A histidine at the start of a short helix marks this site on a 13E12 repeat family protein from Mycobacteriaceae, offering both its ring and its backbone to a partner. That partner is a helical minibinder of 64 residues. Nothing here has been assayed: the structures and every effect on binding are predictions.

Target sequence: MTSAMVTRDDVFSVLAELAAAQEKLAALPVDGLSAREVLDVLEVRQQLVWADAAVDHKLVARLGELGPEALGGDKVAKVLSHRLRISAEEARQRVADAEVLGPRRALTGEVLEPVMPHVAAAVAEGRVGPDM

Starting binder: SEAEELKKEIKVIIDMLMKILDKIKKALEESPEKGAEELKKNMAIIKSYARILYAALRYLAELQ

Predicted starting complex, target first:
């Protein structure tokens, strides 16, 4: 999706759709799936995990863009650790990932592509992931 | 080509890792304790860059 504009309502609406789809999938029986079909499902789910990392990079980069004042004076990693209940180490890794693979901004405010734009694109497409 | 651009990006992340390793090396020259502190400070970043490097190398292998 390359829309020129995304409202905050669109973001939360899409998130609600994702949660609903996950709930439906979790409720489906898998008794009738062959081994091949189970592996196919696992493969798609793995690709979605990698693509989800691209969303994470964008969101974490947005927090960095907003800066400490928007975060109560705290660094991004500290806020992530506390709000998401993840280790300080994991929070710092997610910040480091976003700094390489997430969108950036110049001091002028111009949006810049990621430090590694082709890797970032591959992650977003679910073709590779930093947790491999 | 995409493979050529990916190789450039791989070199960038390798250079970034080398800069961190140089900082640790310099800290070690002061004392083993300073070396350990610098490593601990940067461990998350090192892990992040190493994982990204591995992913990029695997992707490059798939393009060839």
């Amino acid at each position: 999706m390359t829309s020129a504009m995304v409202t905050r309502d669109d973001v939360f609406s899409v998130l609600a759709e994702l949660a609903a789809a996950q709930e439906k999938l979790a409720a489906l029986p898998v008794d009738g799936l062959s081994a091949r079909e189970v592996l196919d499902v696992l493969e798609v789910r793995q690709q979605l995990v990698w693509a989800d990392a691209a969303v994470d990079h964008k969101l974490v980069a947005r927090l960095g863009e907003l800066g400490p004042e928007a975060l109560g004076g705290d660094k991004v990693a500290k806020v992530l650790s506390h709000r998401l209940r993840i280790s300080a180490e994991e929070a710092r890794q997610r910040v480091a990932d976003a700094e390489v693979l997430g969108p950036r901004r110049a001091l002028t405010g111009e949006v810049l592509e990621p430090v590694m734009p082709h890797v970032a694109a591959a992650v977003a497409e679910g073709r590779v992931g930093p947790d491999m | 080509s995409e493979a050529e651009e990916l190789k450039k990006e791989i070199k960038v992340i390798i250079d970034m890792l080398m800069k961190i390793l140089d900082k640790i090396k310099k800290a070690l020259e002061e004392s083993p304790e300073k070396g350990a502190e610098e490593l601990k400070k940067n461990m998350a970043i090192i892990k992040s860059y190493a994982r990204i490097l591995y992913a990029a190398l695997r992707y490059l292998a798939e393009l060839q």

Each variant is made from the current lead, initially this starting design. All mutations are in the binder, and any residue numbered above 64 is the target's.

If the binder carried I45T+A55V, would it bind more strongly? Both positions lie on helix 2, where I45 grazes target A96 and A55 grazes V128, G129, P130 and M132.

Result: Yes, predicted binding strengthens, and this becomes the current lead. T45 remains marginal, while V55 rests against V128 and P130. The larger side chain plausibly fills space beside that loop, though neither mutation is tested alone.

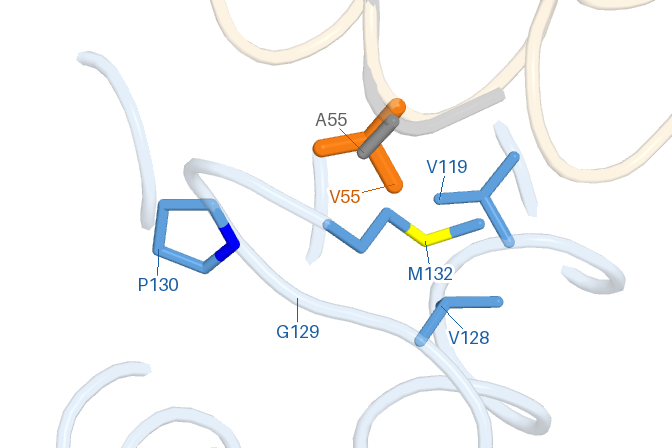
A55V beside target V128, G129 and P130, with the old side chain gray, the new one orange and target residues blue. Dashes in these pictures mark polar contacts in a single prediction; a bond that most other predictions lack is treated as absent in the text.

How does I52Y+R58L fare against the current lead? On helix 2, I52 nestles against target V100, L101 and M116, and R58 hydrogen-bonds to the backbone of M132.

Result: It is predicted to fare far worse. Y52 keeps L101 but trades V100 and M116 for D97 and P130, while L58 loses the hydrogen bond. Tyrosine may be too bulky for this hydrophobic patch, although either mutation could contribute.

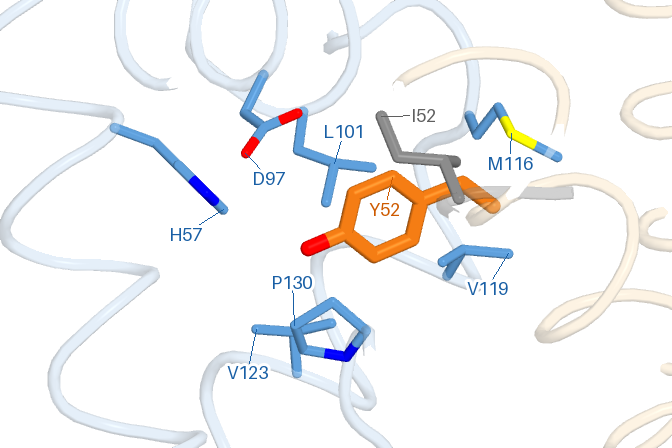
I52Y among target D97, L101, M116 and P130.

Would A44V, if built, beat the current lead? Binder A44, on helix 2, sits against target R92 and Q93.

Result: Probably not; it is expected to fall short. V44 touches the same pair, but binder K47 no longer leans on Q93. A branched side chain may crowd this close approach.

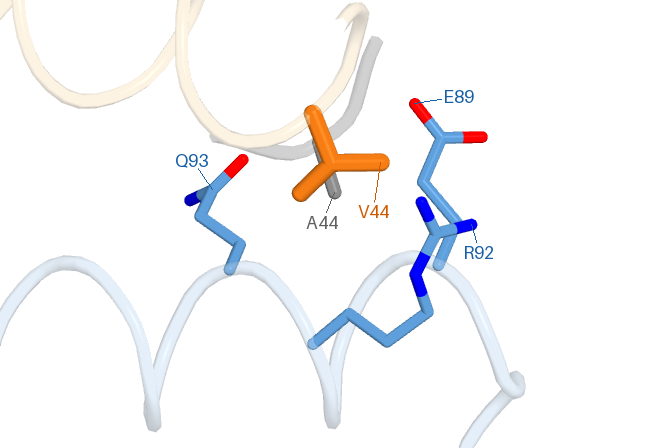
A44V facing target E89, R92 and Q93.

Is E5H+Y59E likely to reinforce the interaction? E5, on helix 1, touches target H118. Y59, on helix 2, lies against A122 and V128 and hydrogen-bonds to R127.

Result: No, modelled binding stays about the same, and the current lead stands. H5 still meets H118, and E59 keeps its packing and forms a salt bridge with R127, while binder R58 lets go of M132. Gains and losses may cancel.

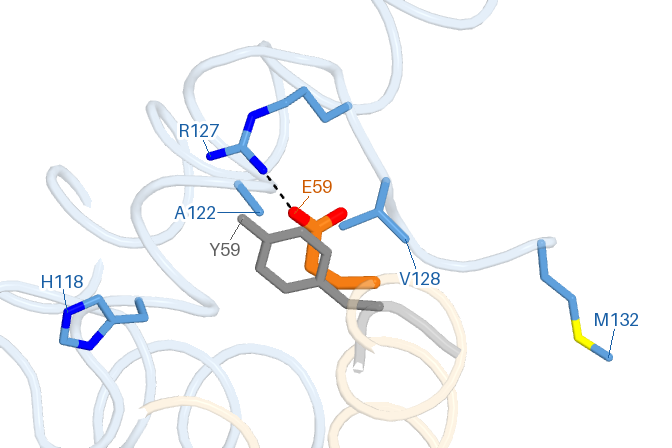
Y59E near target A122, R127 and V128.

Is K41E+R51N affinity-enhancing, affinity-reducing or neutral? Both are on helix 2. K41 has no lasting target contact, and R51 now rests on target P130.

Result: Affinity-enhancing, by prediction, so both mutations carry forward. E41 stays off the target, N51 only brushes P130, and binder R58 moves its hydrogen bond from the backbone of M132 to that of G129. These contacts do not clearly explain the gain.

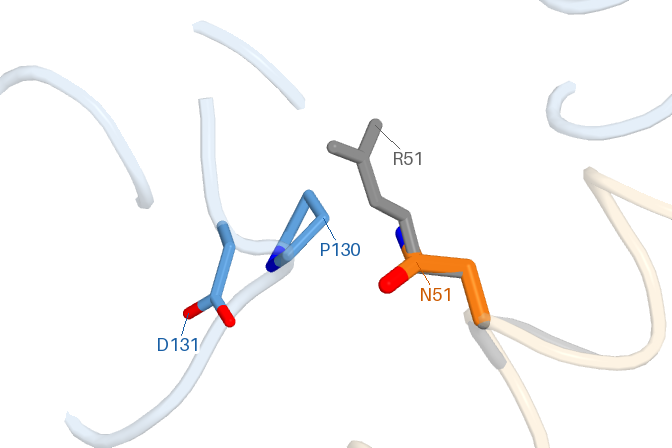
R51N beside target P130 and D131.

Does L28A+Y54K+V55M hurt binding? L28, on helix 1, makes no regular contact. Y54 skims target D131, and V55 lies along V128, G129 and P130.

Result: No, it is predicted to help, and this becomes the current lead. A28 and K54 engage no more than their predecessors, M55 covers G129 and P130, and binder R58 loses its bond to G129. Flexible methionine may suit the loop, but the cause is unclear.

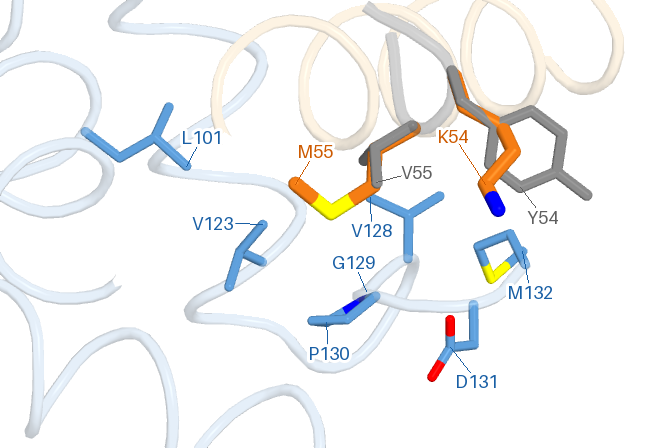
V55M and Y54K along target G129, P130 and D131.

With E5D+E9R+I52L, would binding get stronger? E5 touches target H118, and I52 occupies the hydrophobic patch. E9, on helix 1, lies against M116, P117 and H118, hydrogen-bonding to the H118 side chain and the backbone of H118 and V119.

Result: No, predicted binding weakens sharply. D5 keeps H118, but L52 loses M116. R9 gives up the glutamate's hydrogen bonds, reaches E113 and the V115 backbone, and approaches the like-charged R104. Backbone amides at a helix start generally favor an acceptor, so arginine is a likely culprit.

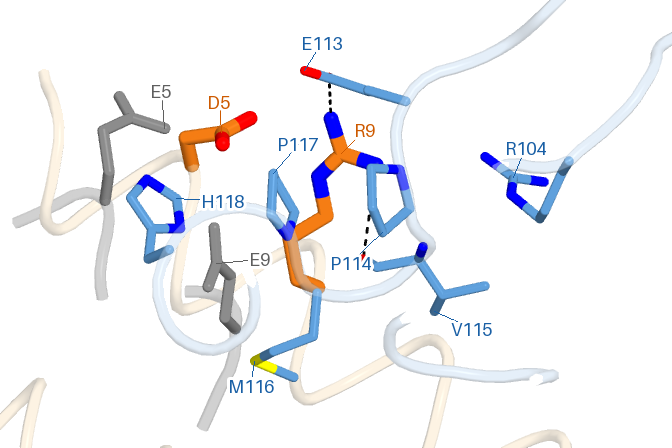
E9R and E5D with target R104, E113, V115 and H118.

How does E9V+M43Q+R58E compare with the current lead? E9 holds its hydrogen bonds to target H118 and V119. On helix 2, M43 grazes E89, and R58 currently has no stable partner.

Result: It fares far worse in the prediction. The variant cannot be reliably placed on the target, so its contacts are unknown. Valine's inability to accept side-chain hydrogen bonds is one plausible cause.

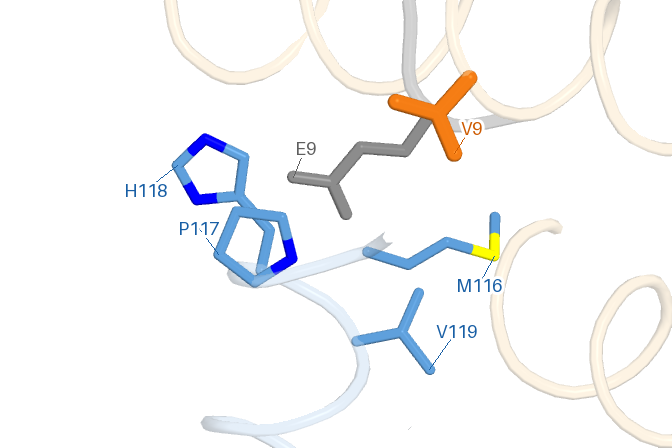
E9V with target M116, P117, H118 and V119.

Would I52V+K54H outdo the current lead? I52 spans target V100, L101 and M116, whereas K54 hardly reaches D131.

Result: Probably not; computed binding falls short. H54 remains peripheral, and V52 keeps L101 and M116 but loses V100. Valine may be a carbon too small to span the patch.

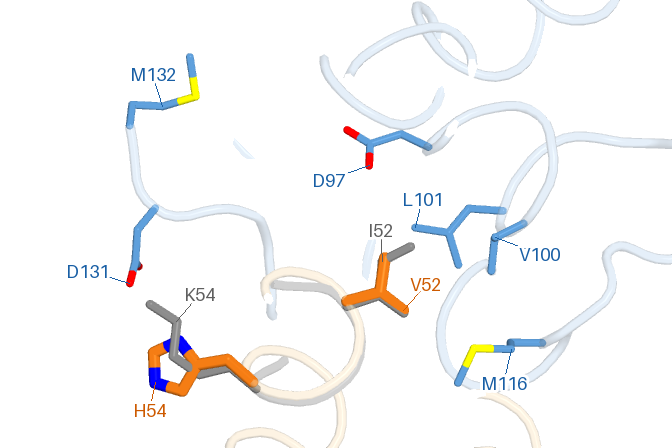
I52V and K54H with target V100, L101, M116 and D131.

Is the interaction likely to be reinforced by I13H? Binder I13, on helix 1, presses against target V100 and M116.

Result: No, it is predicted to be undermined. H13 retains both neighbors, but binder E9 loses its bond to V119 and binder I52 loses M116. A polar ring seems to unsettle this hydrophobic cluster.

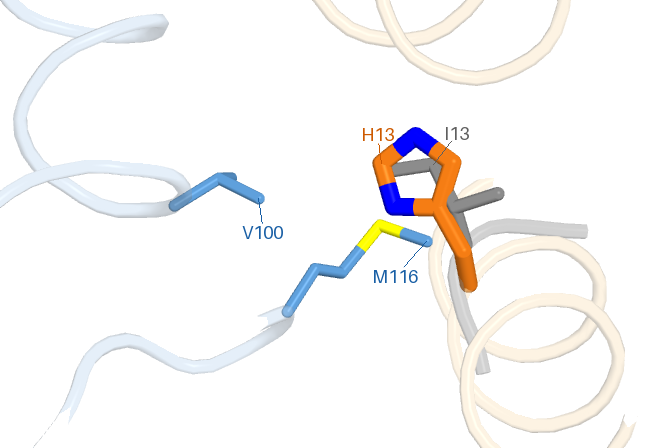
I13H against target V100 and M116.

How would you categorise the effect of M16Y+S48L+A56L on affinity? S48, on helix 2, hydrogen-bonds to the side chain and backbone of target D97. A56 grazes M116 and V119, and M16, on helix 1, grazes V100 and V115.

Result: Strongly affinity-reducing, as modelled. No trustworthy bound arrangement emerges. Leucine cannot replace the serine hydroxyl, and three larger side chains may overfill the interface, but their effects cannot be separated.

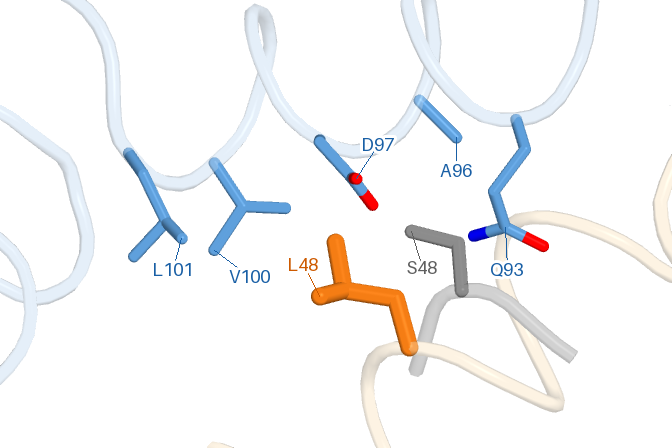
S48L near target A96, D97 and V100.

Does E9Q+Y49L hurt binding? E9 bonds to target H118 and V119, while Y49, on helix 2, leans on V100.

Result: Yes, predicted binding suffers greatly. Q9 keeps its packing and the H118 backbone bond, but loses the bonds to the H118 ring and V119. L49 scarcely reaches V100, and binder I52 loses M116. Losing the charge, the aromatic ring or both may be responsible.

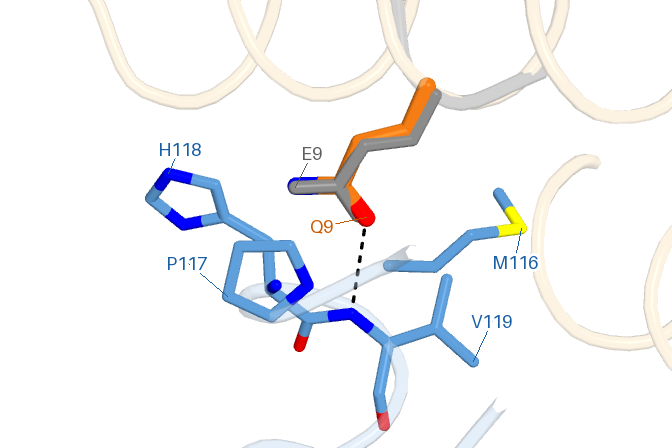
E9Q beside target M116, P117, H118 and V119.

If the binder carried E62Q, would it hold more tightly? E62, near the end of helix 2, only brushes target R127 and V128.

Result: Yes, binding is expected to strengthen, and the mutation joins the current lead. Q62 hydrogen-bonds to the R127 backbone, probably because its amide can donate to a carbonyl, which glutamate cannot.

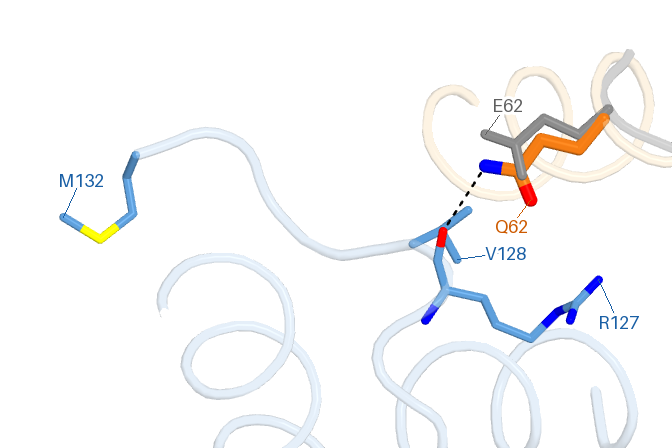
E62Q next to target R127 and V128.

How does E2D+Y59K+L63M fare? E2, at the start of helix 1, touches target H118. Y59 lies on A122, R127 and V128, and L63 skims R127.

Result: It is predicted to fare worse than the current lead. D2 keeps H118, M63 makes no lasting contact, and K59 packs only against A122 while bringing positive charge near R127. Repulsion and lost packing are likely contributors.

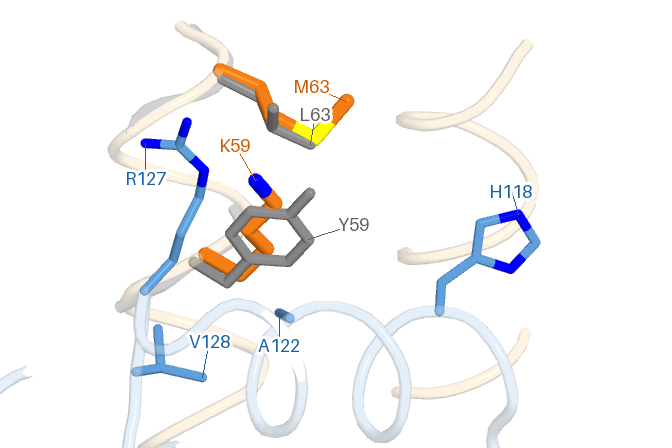
Y59K and L63M near target A122, R127 and V128.

Would A44G+R58E beat the current lead? A44 sits against target R92 and Q93. R58 now bonds to the G129 backbone and forms a salt bridge with D131.

Result: Probably not; they are predicted to be even, and the current lead stays. G44 and E58 make only glancing contact, but binder M43, T45 and S48 settle against E89, A96 and Q93, respectively. Glycine may let the helix approach more closely, offsetting the losses.

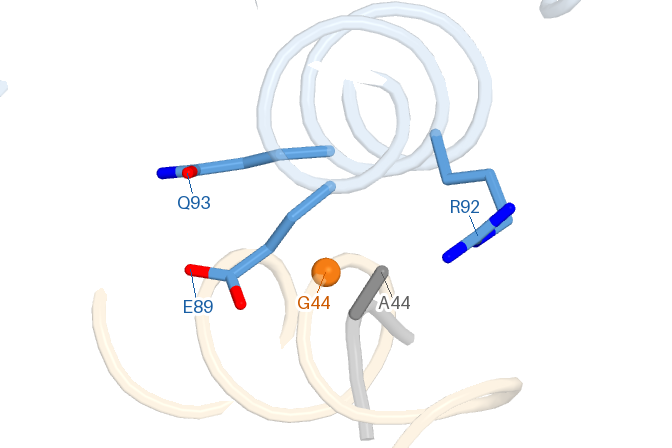
A44G opposite target E89, R92 and Q93.

Is E9W+A44S likely to reinforce the interaction? E9 is hydrogen-bonded to target H118 and V119, and A44 meets R92 and Q93.

Result: No, modelled binding is severely undermined. S44 gains a bond to the E89 backbone, but W9 lies on V115 and M116 without hydrogen bonds, and binder I13 and I52 both lose M116. The bulky indole probably disrupts the polar anchor and its neighboring packing.

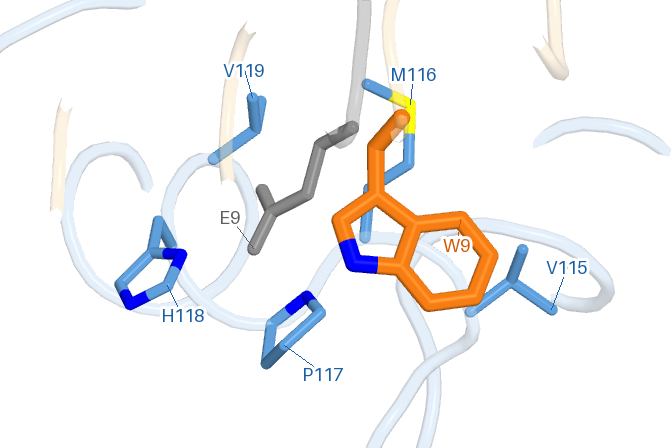
E9W with target V115, M116, H118 and V119.

The best design overall carries L28A+K41E+I45T+R51N+Y54K+A55M+E62Q. It is predicted to bind far better than the start, with a confidently modelled interface.

Final sequence: SEAEELKKEIKVIIDMLMKILDKIKKAAEESPEKGAEELKENMATIKSYANILKMALRYLAQLQ

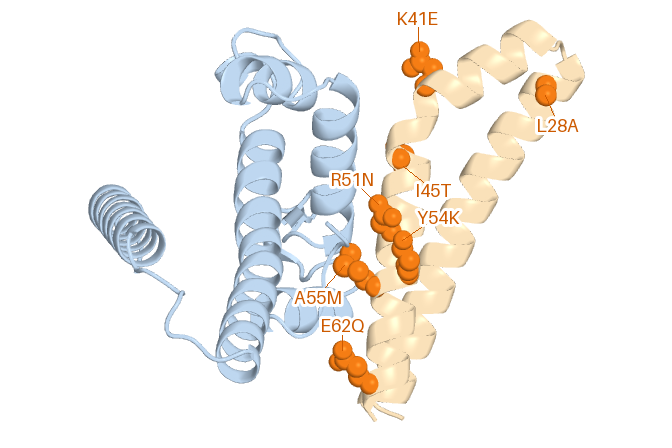
The final complex, with the target pale blue, the binder pale orange and side chains that differ from the start as orange spheres.

What, then, does this target want? The predictions favor glutamate at binder position 9, bonding to target H118 and V119. Every variant replacing it does far worse, though each carries other mutations too. They favor isoleucine at 13 and 52 against the V100, L101 and M116 patch, with binder Y49 alongside and a small hydrogen-bonding serine at 48 facing D97.

Along the target loop from R127 to D131, the favored design offers a hydrophobic side chain at 55, tyrosine at 59 and glutamine at 62, while 58 appears more forgiving. The predictions argue for keeping 44 small, and against a polar ring at 13, positive charge at 59, or added bulk at 16, 48 and 56 together.